Antibody variants against the mRNA interferase MazF

The surface this antibody Fv covers on bacterial MazF consists mainly of strands and their neighbouring loops. Several arginines and lysines lie there, alongside nonpolar side chains and exposed backbone.

Target sequence: MSWRRFDIYLVNPEAALAEGHKGRPCVIVSPDEMNVQINTVIVAPLTTRGRAYPTRIPCHVAGKDSFIVLDQLRTVEKSRLTRRLGRLPQPSQVLLLEALAELFAE

Starting antibody: VH: EVQLVQSGAEVKKPGSSVKVSCKASGYTFNDLLMHWVRQAPGQGLEWIGEISHEDGPTNYNQKFKDRATLTVDKSTSTAYMELSSLRSEDTAVYYCARVSPRLSKALGFAIWGQGTLVTVSS VL: DIQMTQSPSSVSASVGDRVTITCKASQGIGNNLAWYQQKPGKSPKLLIYAAGNLESGVPSRFSDSGSGTDFTLTISSLQPEDFATYFCQQAGPQSSTFGGGTKVEIK

Predicted structure:
Amino acid sequence: MSWRRFDIYLVNPEAALAEGHKGRPCVIVSPDEMNVQINTVIVAPLTTRGRAYPTRIPCHVAGKDSFIVLDQLRTVEKSRLTRRLGRLPQPSQVLLLEALAELFAE
Amino acid sequence: EVQLVQSGAEVKKPGSSVKVSCKASGYTFNDLLMHWVRQAPGQGLEWIGEISHEDGPTNYNQKFKDRATLTVDKSTSTAYMELSSLRSEDTAVYYCARVSPRLSKALGFAIWGQGTLVTVSS
Amino acid sequence: DIQMTQSPSSVSASVGDRVTITCKASQGIGNNLAWYQQKPGKSPKLLIYAAGNLESGVPSRFSDSGSGTDFTLTISSLQPEDFATYFCQQAGPQSSTFGGGTKVEIK
Repeated sequence: MSWRRFDIYLVNPEAALAEGHKGRPCVIVSPDEMNVQINTVIVAPLTTRGRAYPTRIPCHVAGKDSFIVLDQLRTVEKSRLTRRLGRLPQPSQVLLLEALAELFAE
Repeated sequence: EVQLVQSGAEVKKPGSSVKVSCKASGYTFNDLLMHWVRQAPGQGLEWIGEISHEDGPTNYNQKFKDRATLTVDKSTSTAYMELSSLRSEDTAVYYCARVSPRLSKALGFAIWGQGTLVTVSS
Repeated sequence: DIQMTQSPSSVSASVGDRVTITCKASQGIGNNLAWYQQKPGKSPKLLIYAAGNLESGVPSRFSDSGSGTDFTLTISSLQPEDFATYFCQQAGPQSSTFGGGTKVEIK
């Protein structure tokens, strides 16, 4: 199944593909039911920069400590997802879902 | 540094199977896909498929879907490619490959195993 | 499936020549393209990724251009170490496809 929740993709820049621009690693956070039905997914960027925030989930990906940046959720067209890089480790999947629930709770 | 070390050359009879191993050293084995590519003598590169450590095989080239099986062993950081029902046309060098662990650069395969020659002959 | 058509299949050239290799995708792939160099008996070596990004340690005489369906690799001044076979690759999310290769030979 393509475009699964918790998969990590390289995502192209939003506006247009420009020469020399690199993709950004992002995690699909939208549920699989949405991902199969429409041409967009919701993603959260991965970053090695910054500081701890309740909306920035620590994870370890590709040998580096990183954050999943839930305060920068974006809807992106599937055509901007280029290479599938891997999948978020299961402990980080649990933390991600817990943080999303808290973010949108009253 | 990530390195990919493959098993040695093999000679096989038609109709048999071969299982090629690819041992990763480094901290990135479990979270990045492992790709498999082959190259017949004097020919181009042919992508076989990719496997995720977290959820097993994720995509195969349709040409190999019925004969190739990709697996991983987490405990030894080793990926495997098995090809069944071998024919002489399957004689090739088989490679494992990965994208760069620097994820912003992770489009092409930056890291390759040394290759495993599989010869299929009577 | 996305097919990658690479031309020419071979080229004879001298040191110092400009060499141009083309790769055409059967449908639009944006900048989702990589180029590789392979010498006999060796694993492929990544040269360029995401159309226009040189891999670390790759000489600046290598460049590419294009997007969508039509892509070009250029070696601006061929050196003795550049005699090799070159491959393009579309690196899509569901599959990956290589071009047939271009062998660059000494004249």

H: and L: mark heavy- and light-chain residues, numbered sequentially along each chain, and residues without a prefix belong to MazF. Every structure and effect described here is computed rather than measured. Each design is compared with the reference, the best one so far, which is initially the starting antibody.

1. Q: What does H:A106->Y do in CDR-H3? A: The design is predicted to bind far more weakly. The alanine rests against L85, and tyrosine may be too large for that space, though the variant cannot be placed reliably on the target.

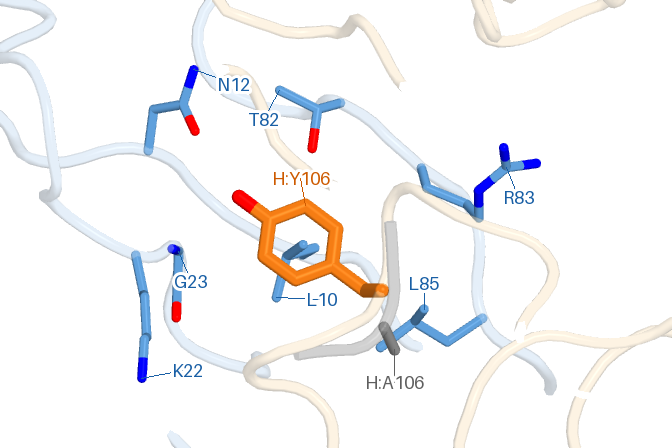
H:A106->Y overlaid on the earlier pose, with the old side chain gray, the new one orange and target residues including L10, R83 and L85 blue. Only one of the repeated predictions is pictured each time, with dashes for its possible hydrogen bonds; a bond that most other predictions lack is treated as absent in the text.

2. Q: What follows from reversing a CDR-H3 charge with H:R102->D? A: Predicted affinity rises sharply, and this becomes the reference. The arginine has no stable partner, while aspartate just reaches K64, so the likely benefit is a better charge match to a positive surface. Elsewhere, H:D31 gains a backbone hydrogen bond with R87, while the H:D55 salt bridge to R4 is lost.

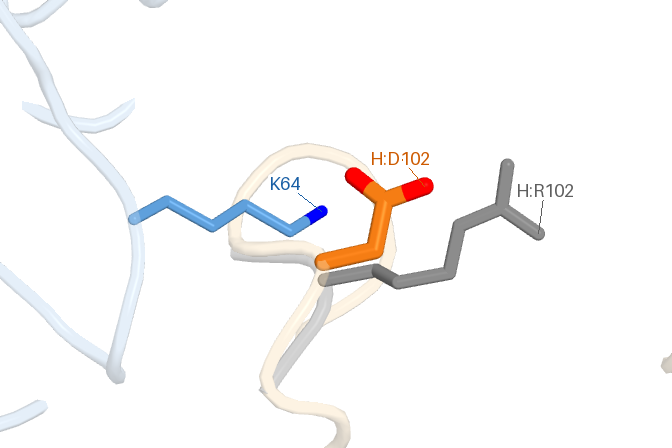
H:R102->D with target K64.

3. Q: And H:F109->D, in the same loop? A: It is expected to enhance affinity and is carried forward. Phenylalanine lies against R83, whereas aspartate forms a salt bridge with it. Pairing that charge apparently outweighs losing the ring.

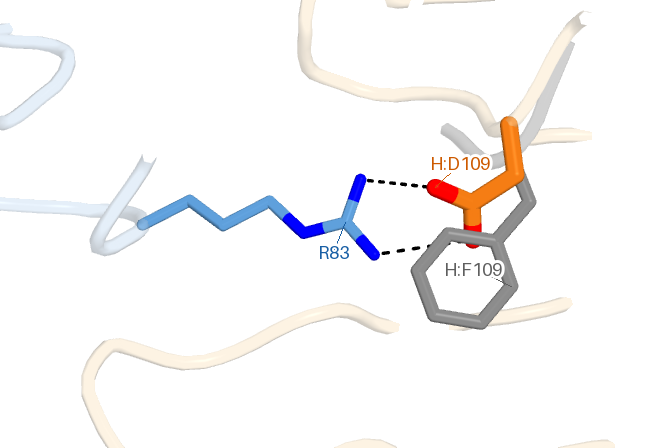
H:F109->D with target R83.

4. Q: How does H:P57->D fare in CDR-H2? A: This design is predicted to bind more tightly and becomes the reference. Proline touches R4 and hydrogen-bonds to R84 through backbone. Aspartate keeps the R4 contact and forms salt bridges with both arginines, which probably explains the gain. H:D55 also recovers its bridge to R4.

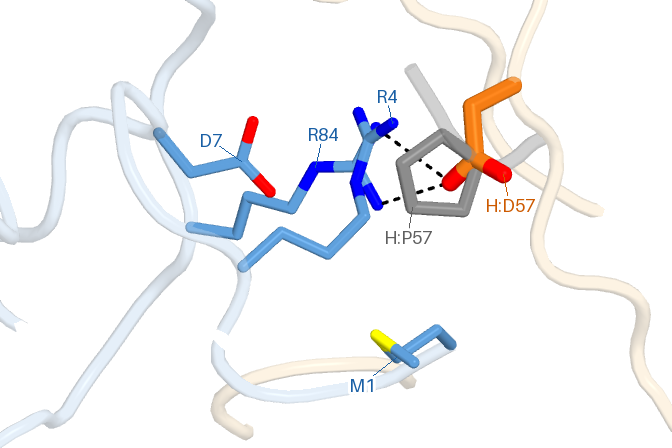
H:P57->D with target M1, R4, D7 and R84.

5. Q: What about L:N31->Y in CDR-L1? A: Predicted affinity falls steeply. A hydrogen bond to the H21 backbone gives way to one with the backbone of target residue L17, and heavy-chain contacts with G63, R83 and L85 disappear. The large ring may shift how the whole antibody sits.

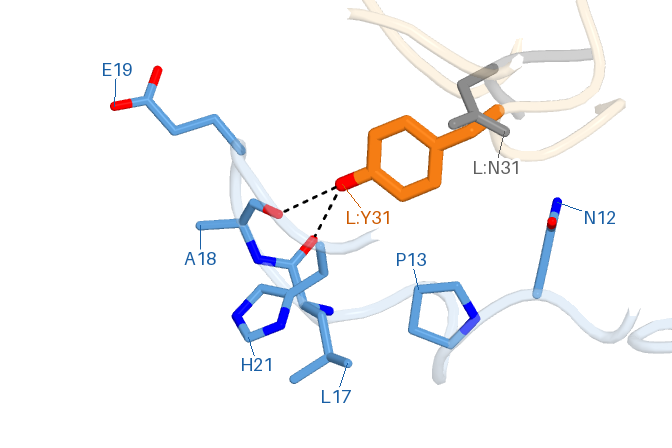
L:N31->Y with target residues including N12, L17 and H21.

6. Q: What does L:Q94->V do in CDR-L3? A: Predicted affinity is about the same, so the reference stands. Glutamine hydrogen-bonds to Y9, while valine only grazes S2, suggesting that this bond contributes little.

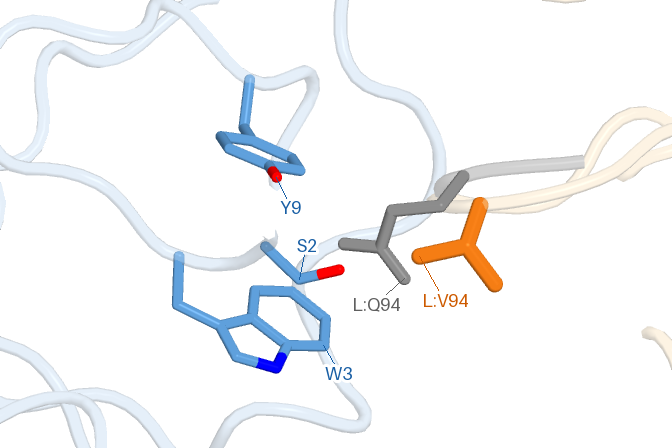
L:Q94->V with target S2, W3 and Y9.

7. Q: How does H:D55->S in CDR-H2 compare? A: It is expected to reduce affinity. Aspartate forms salt bridges with R4 and R87, but serine merely brushes them. A neutral hydroxyl seems a poor substitute for a negative charge between two arginines.

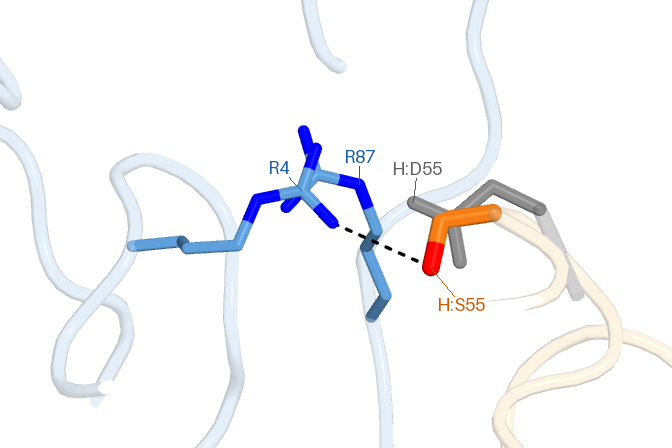
H:D55->S with target R4 and R87.

8. Q: What happens with H:L33->E in CDR-H1? A: The design is predicted to bind much more weakly. Glutamate keeps leucine's contacts with R84, L85 and G86 and its backbone bond to L85, and even adds a salt bridge to R84. However, H:H35 loses its hydrogen bond to R83. Burying a carboxylate here may cost more than the new bridge repays.

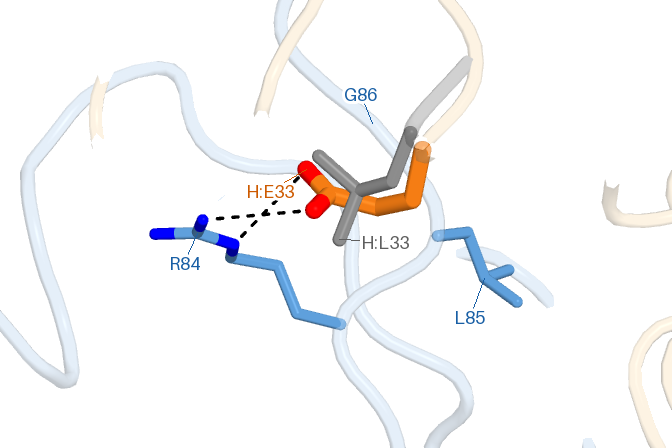
H:L33->E with target R84, L85 and G86.

9. Q: What if CDR-H3 carries H:D102->G? A: Predicted affinity falls. Glycine makes a backbone hydrogen bond with A62 but removes the negative charge near K64. The lost charge, or a floppier loop, could account for the decline.

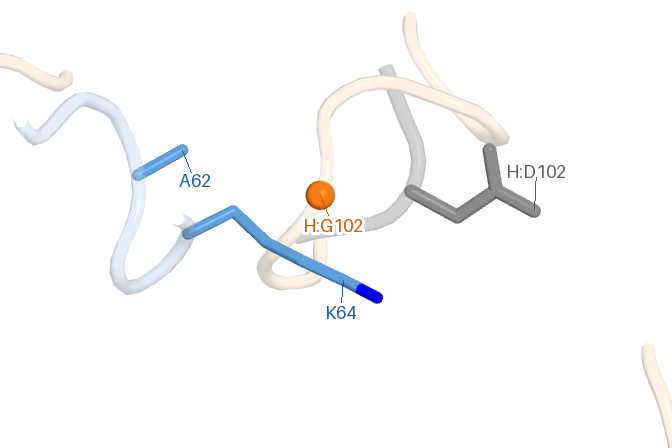
H:D102->G with target A62 and K64.

10. Q: And H:G108->W, further along that loop? A: This mutation is expected to reduce affinity. Tryptophan, like glycine, hardly meets R83, while H:H35 and H:A106 lose hydrogen bonds to that arginine and H:L103 leaves L85. The bulk appears to disturb its neighbours without adding a useful contact of its own.

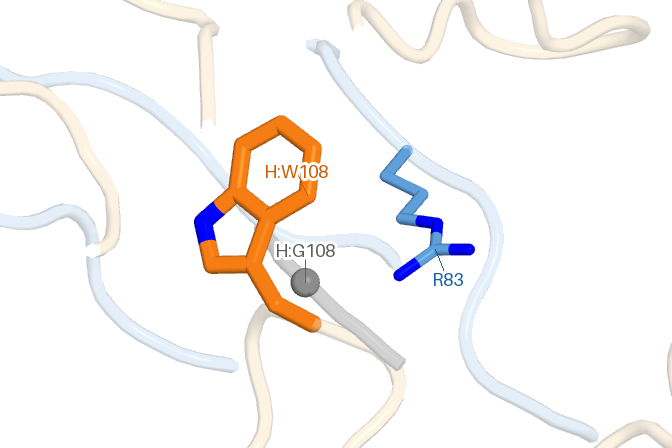
H:G108->W with target R83.

11. Q: What comes of L:N31->H in CDR-L1? A: Predicted affinity holds roughly level, and asparagine stays. Histidine gives up the bond to the H21 backbone and finds no lasting partner. That bond looks dispensable, so tyrosine's penalty more likely comes from its size or placement.

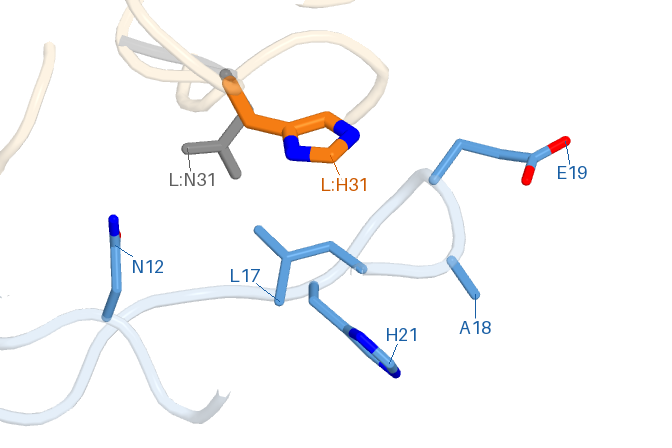
L:N31->H with target residues including N12, L17 and H21.

12. Q: How does H:A106->G fare in CDR-H3? A: It is predicted to bind about as tightly, and alanine is retained. The backbone hydrogen bond to R83 survives, while the contact with L85 goes. The methyl group itself seems to add little.

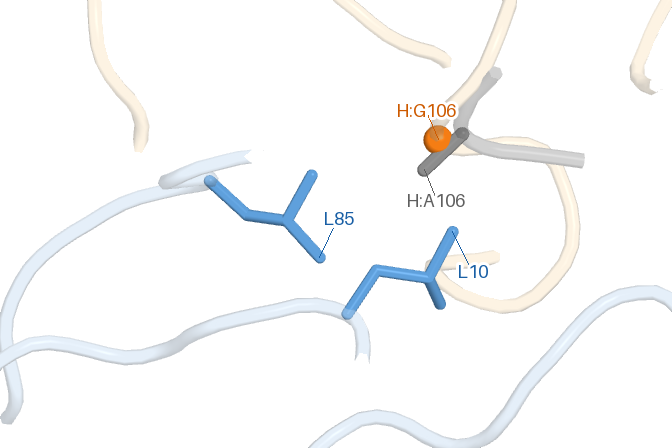
H:A106->G with target L10 and L85.

13. Q: What is the effect of L:A91->V in CDR-L3? A: Expected affinity is essentially unchanged, as is the reference. Both side chains lean on R83, and a new contact between L:N32 and T82 brings no evident benefit.

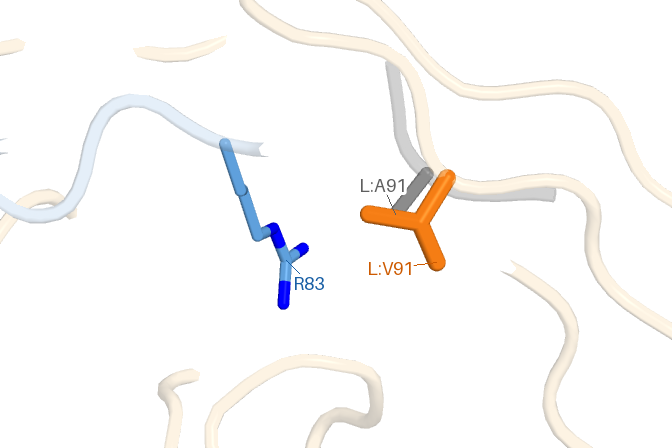
L:A91->V with target R83.

14. Q: What about H:L33->S in CDR-H1? A: Predicted affinity falls a long way. Serine preserves the backbone bond with L85 but loses leucine's close fit against R84, L85 and G86. Taken with the glutamate result, this suggests that the position needs both bulk and nonpolar character.

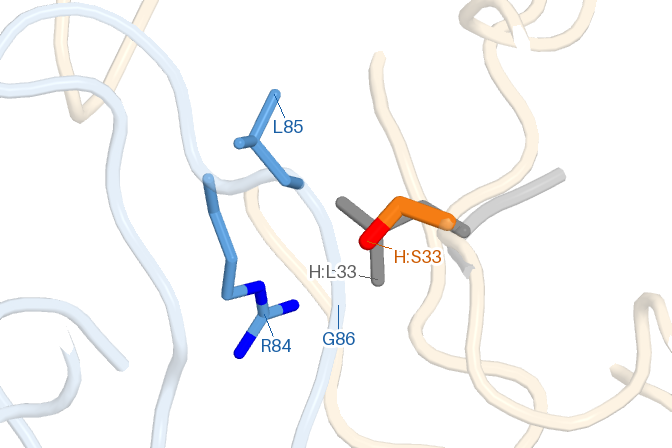
H:L33->S with target R84, L85 and G86.

15. Q: What does L:N53->K do in CDR-L2? A: Predicted affinity scarcely moves, and the mutation is not kept. Asparagine sits against K22, whereas lysine only skims G20, and L:Y49 also parts from K22. These light-chain contacts appear to matter little.

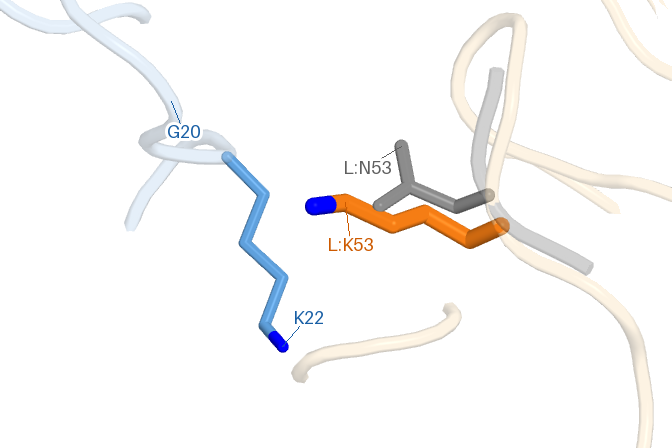
L:N53->K with target G20 and K22.

16. Q: How does H:A106->Q in CDR-H3 compare? A: It is expected to reduce affinity greatly. Alanine's contacts with R83 and L85 vanish with no stable replacement, and H:H35, H:L103 and H:L107 lose contacts too. Since glycine is tolerated and tyrosine is not, crowding is the likely cause.

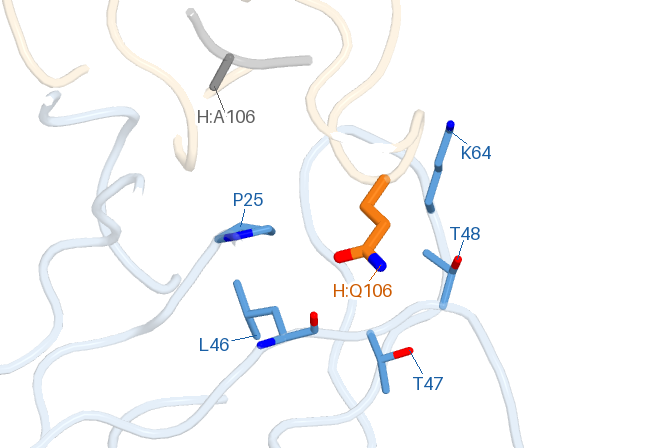
H:A106->Q, with the old binder overlaid on the new pose and target P25, L46, T47, T48 and K64 drawn.

17. Q: And L:A91->S in CDR-L3? A: Predicted binding is much the same, so alanine remains. Serine stays against R83 and adds a hydrogen bond to it. Such a bond may simply replace one with water, giving little net gain.

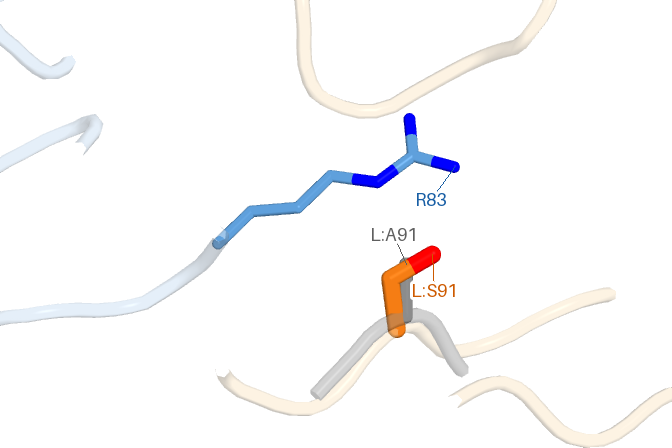
L:A91->S with target R83.

18. Q: What happens when H:D102->R restores the starting residue? A: The design is predicted to bind far more weakly. The faint contact with K64 goes, arginine finds no steady partner, and H:Y27 and H:L107 come away from G63 and R83, respectively. Aspartate ranks above glycine and arginine fares worst, as expected if nearby positive charge governs this position.

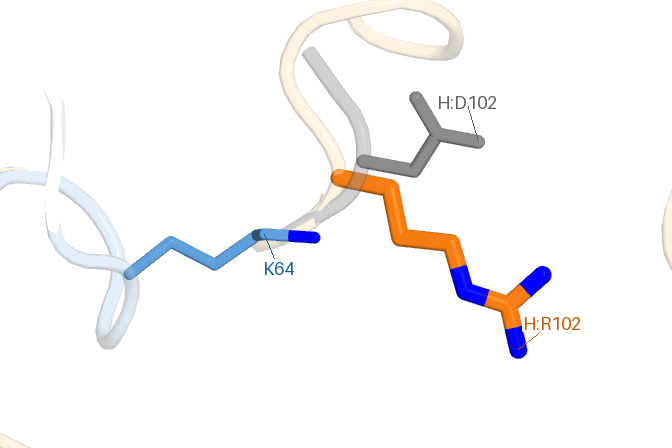
H:D102->R with target K64.

The best overall is design 4, which combines H:R102->D, H:F109->D and H:P57->D. It is predicted to bind far more tightly than the starting antibody, and its interface is modelled with confidence.

Final antibody: VH: EVQLVQSGAEVKKPGSSVKVSCKASGYTFNDLLMHWVRQAPGQGLEWIGEISHEDGDTNYNQKFKDRATLTVDKSTSTAYMELSSLRSEDTAVYYCARVSPDLSKALGDAIWGQGTLVTVSS VL: DIQMTQSPSSVSASVGDRVTITCKASQGIGNNLAWYQQKPGKSPKLLIYAAGNLESGVPSRFSDSGSGTDFTLTISSLQPEDFATYFCQQAGPQSSTFGGGTKVEIK

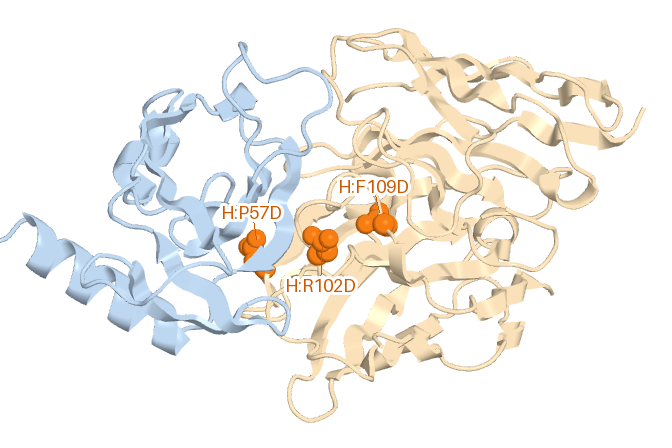
The whole final complex, with MazF pale blue, the antibody pale orange and the side chains that differ from the start as orange spheres.

What, then, does MazF want from a binder? The predictions favor acidic heavy-chain residues facing its positive charges: H:D55 at R4 and R87, H:D57 at R4 and R84, H:D109 at R83, and H:D102 near K64. They also favor a nonpolar side chain, H:L33, along the strand from R84 to G86, and small residues at H:A106 and H:G108.

The light-chain positions tested are mostly tolerant, though none offers a predicted gain. The predictions argue against arginine in place of H:D102, serine in place of H:D55, tyrosine in place of L:N31 and added bulk at the small CDR-H3 positions. They also disfavor polar replacements for H:L33, even one that makes a salt bridge.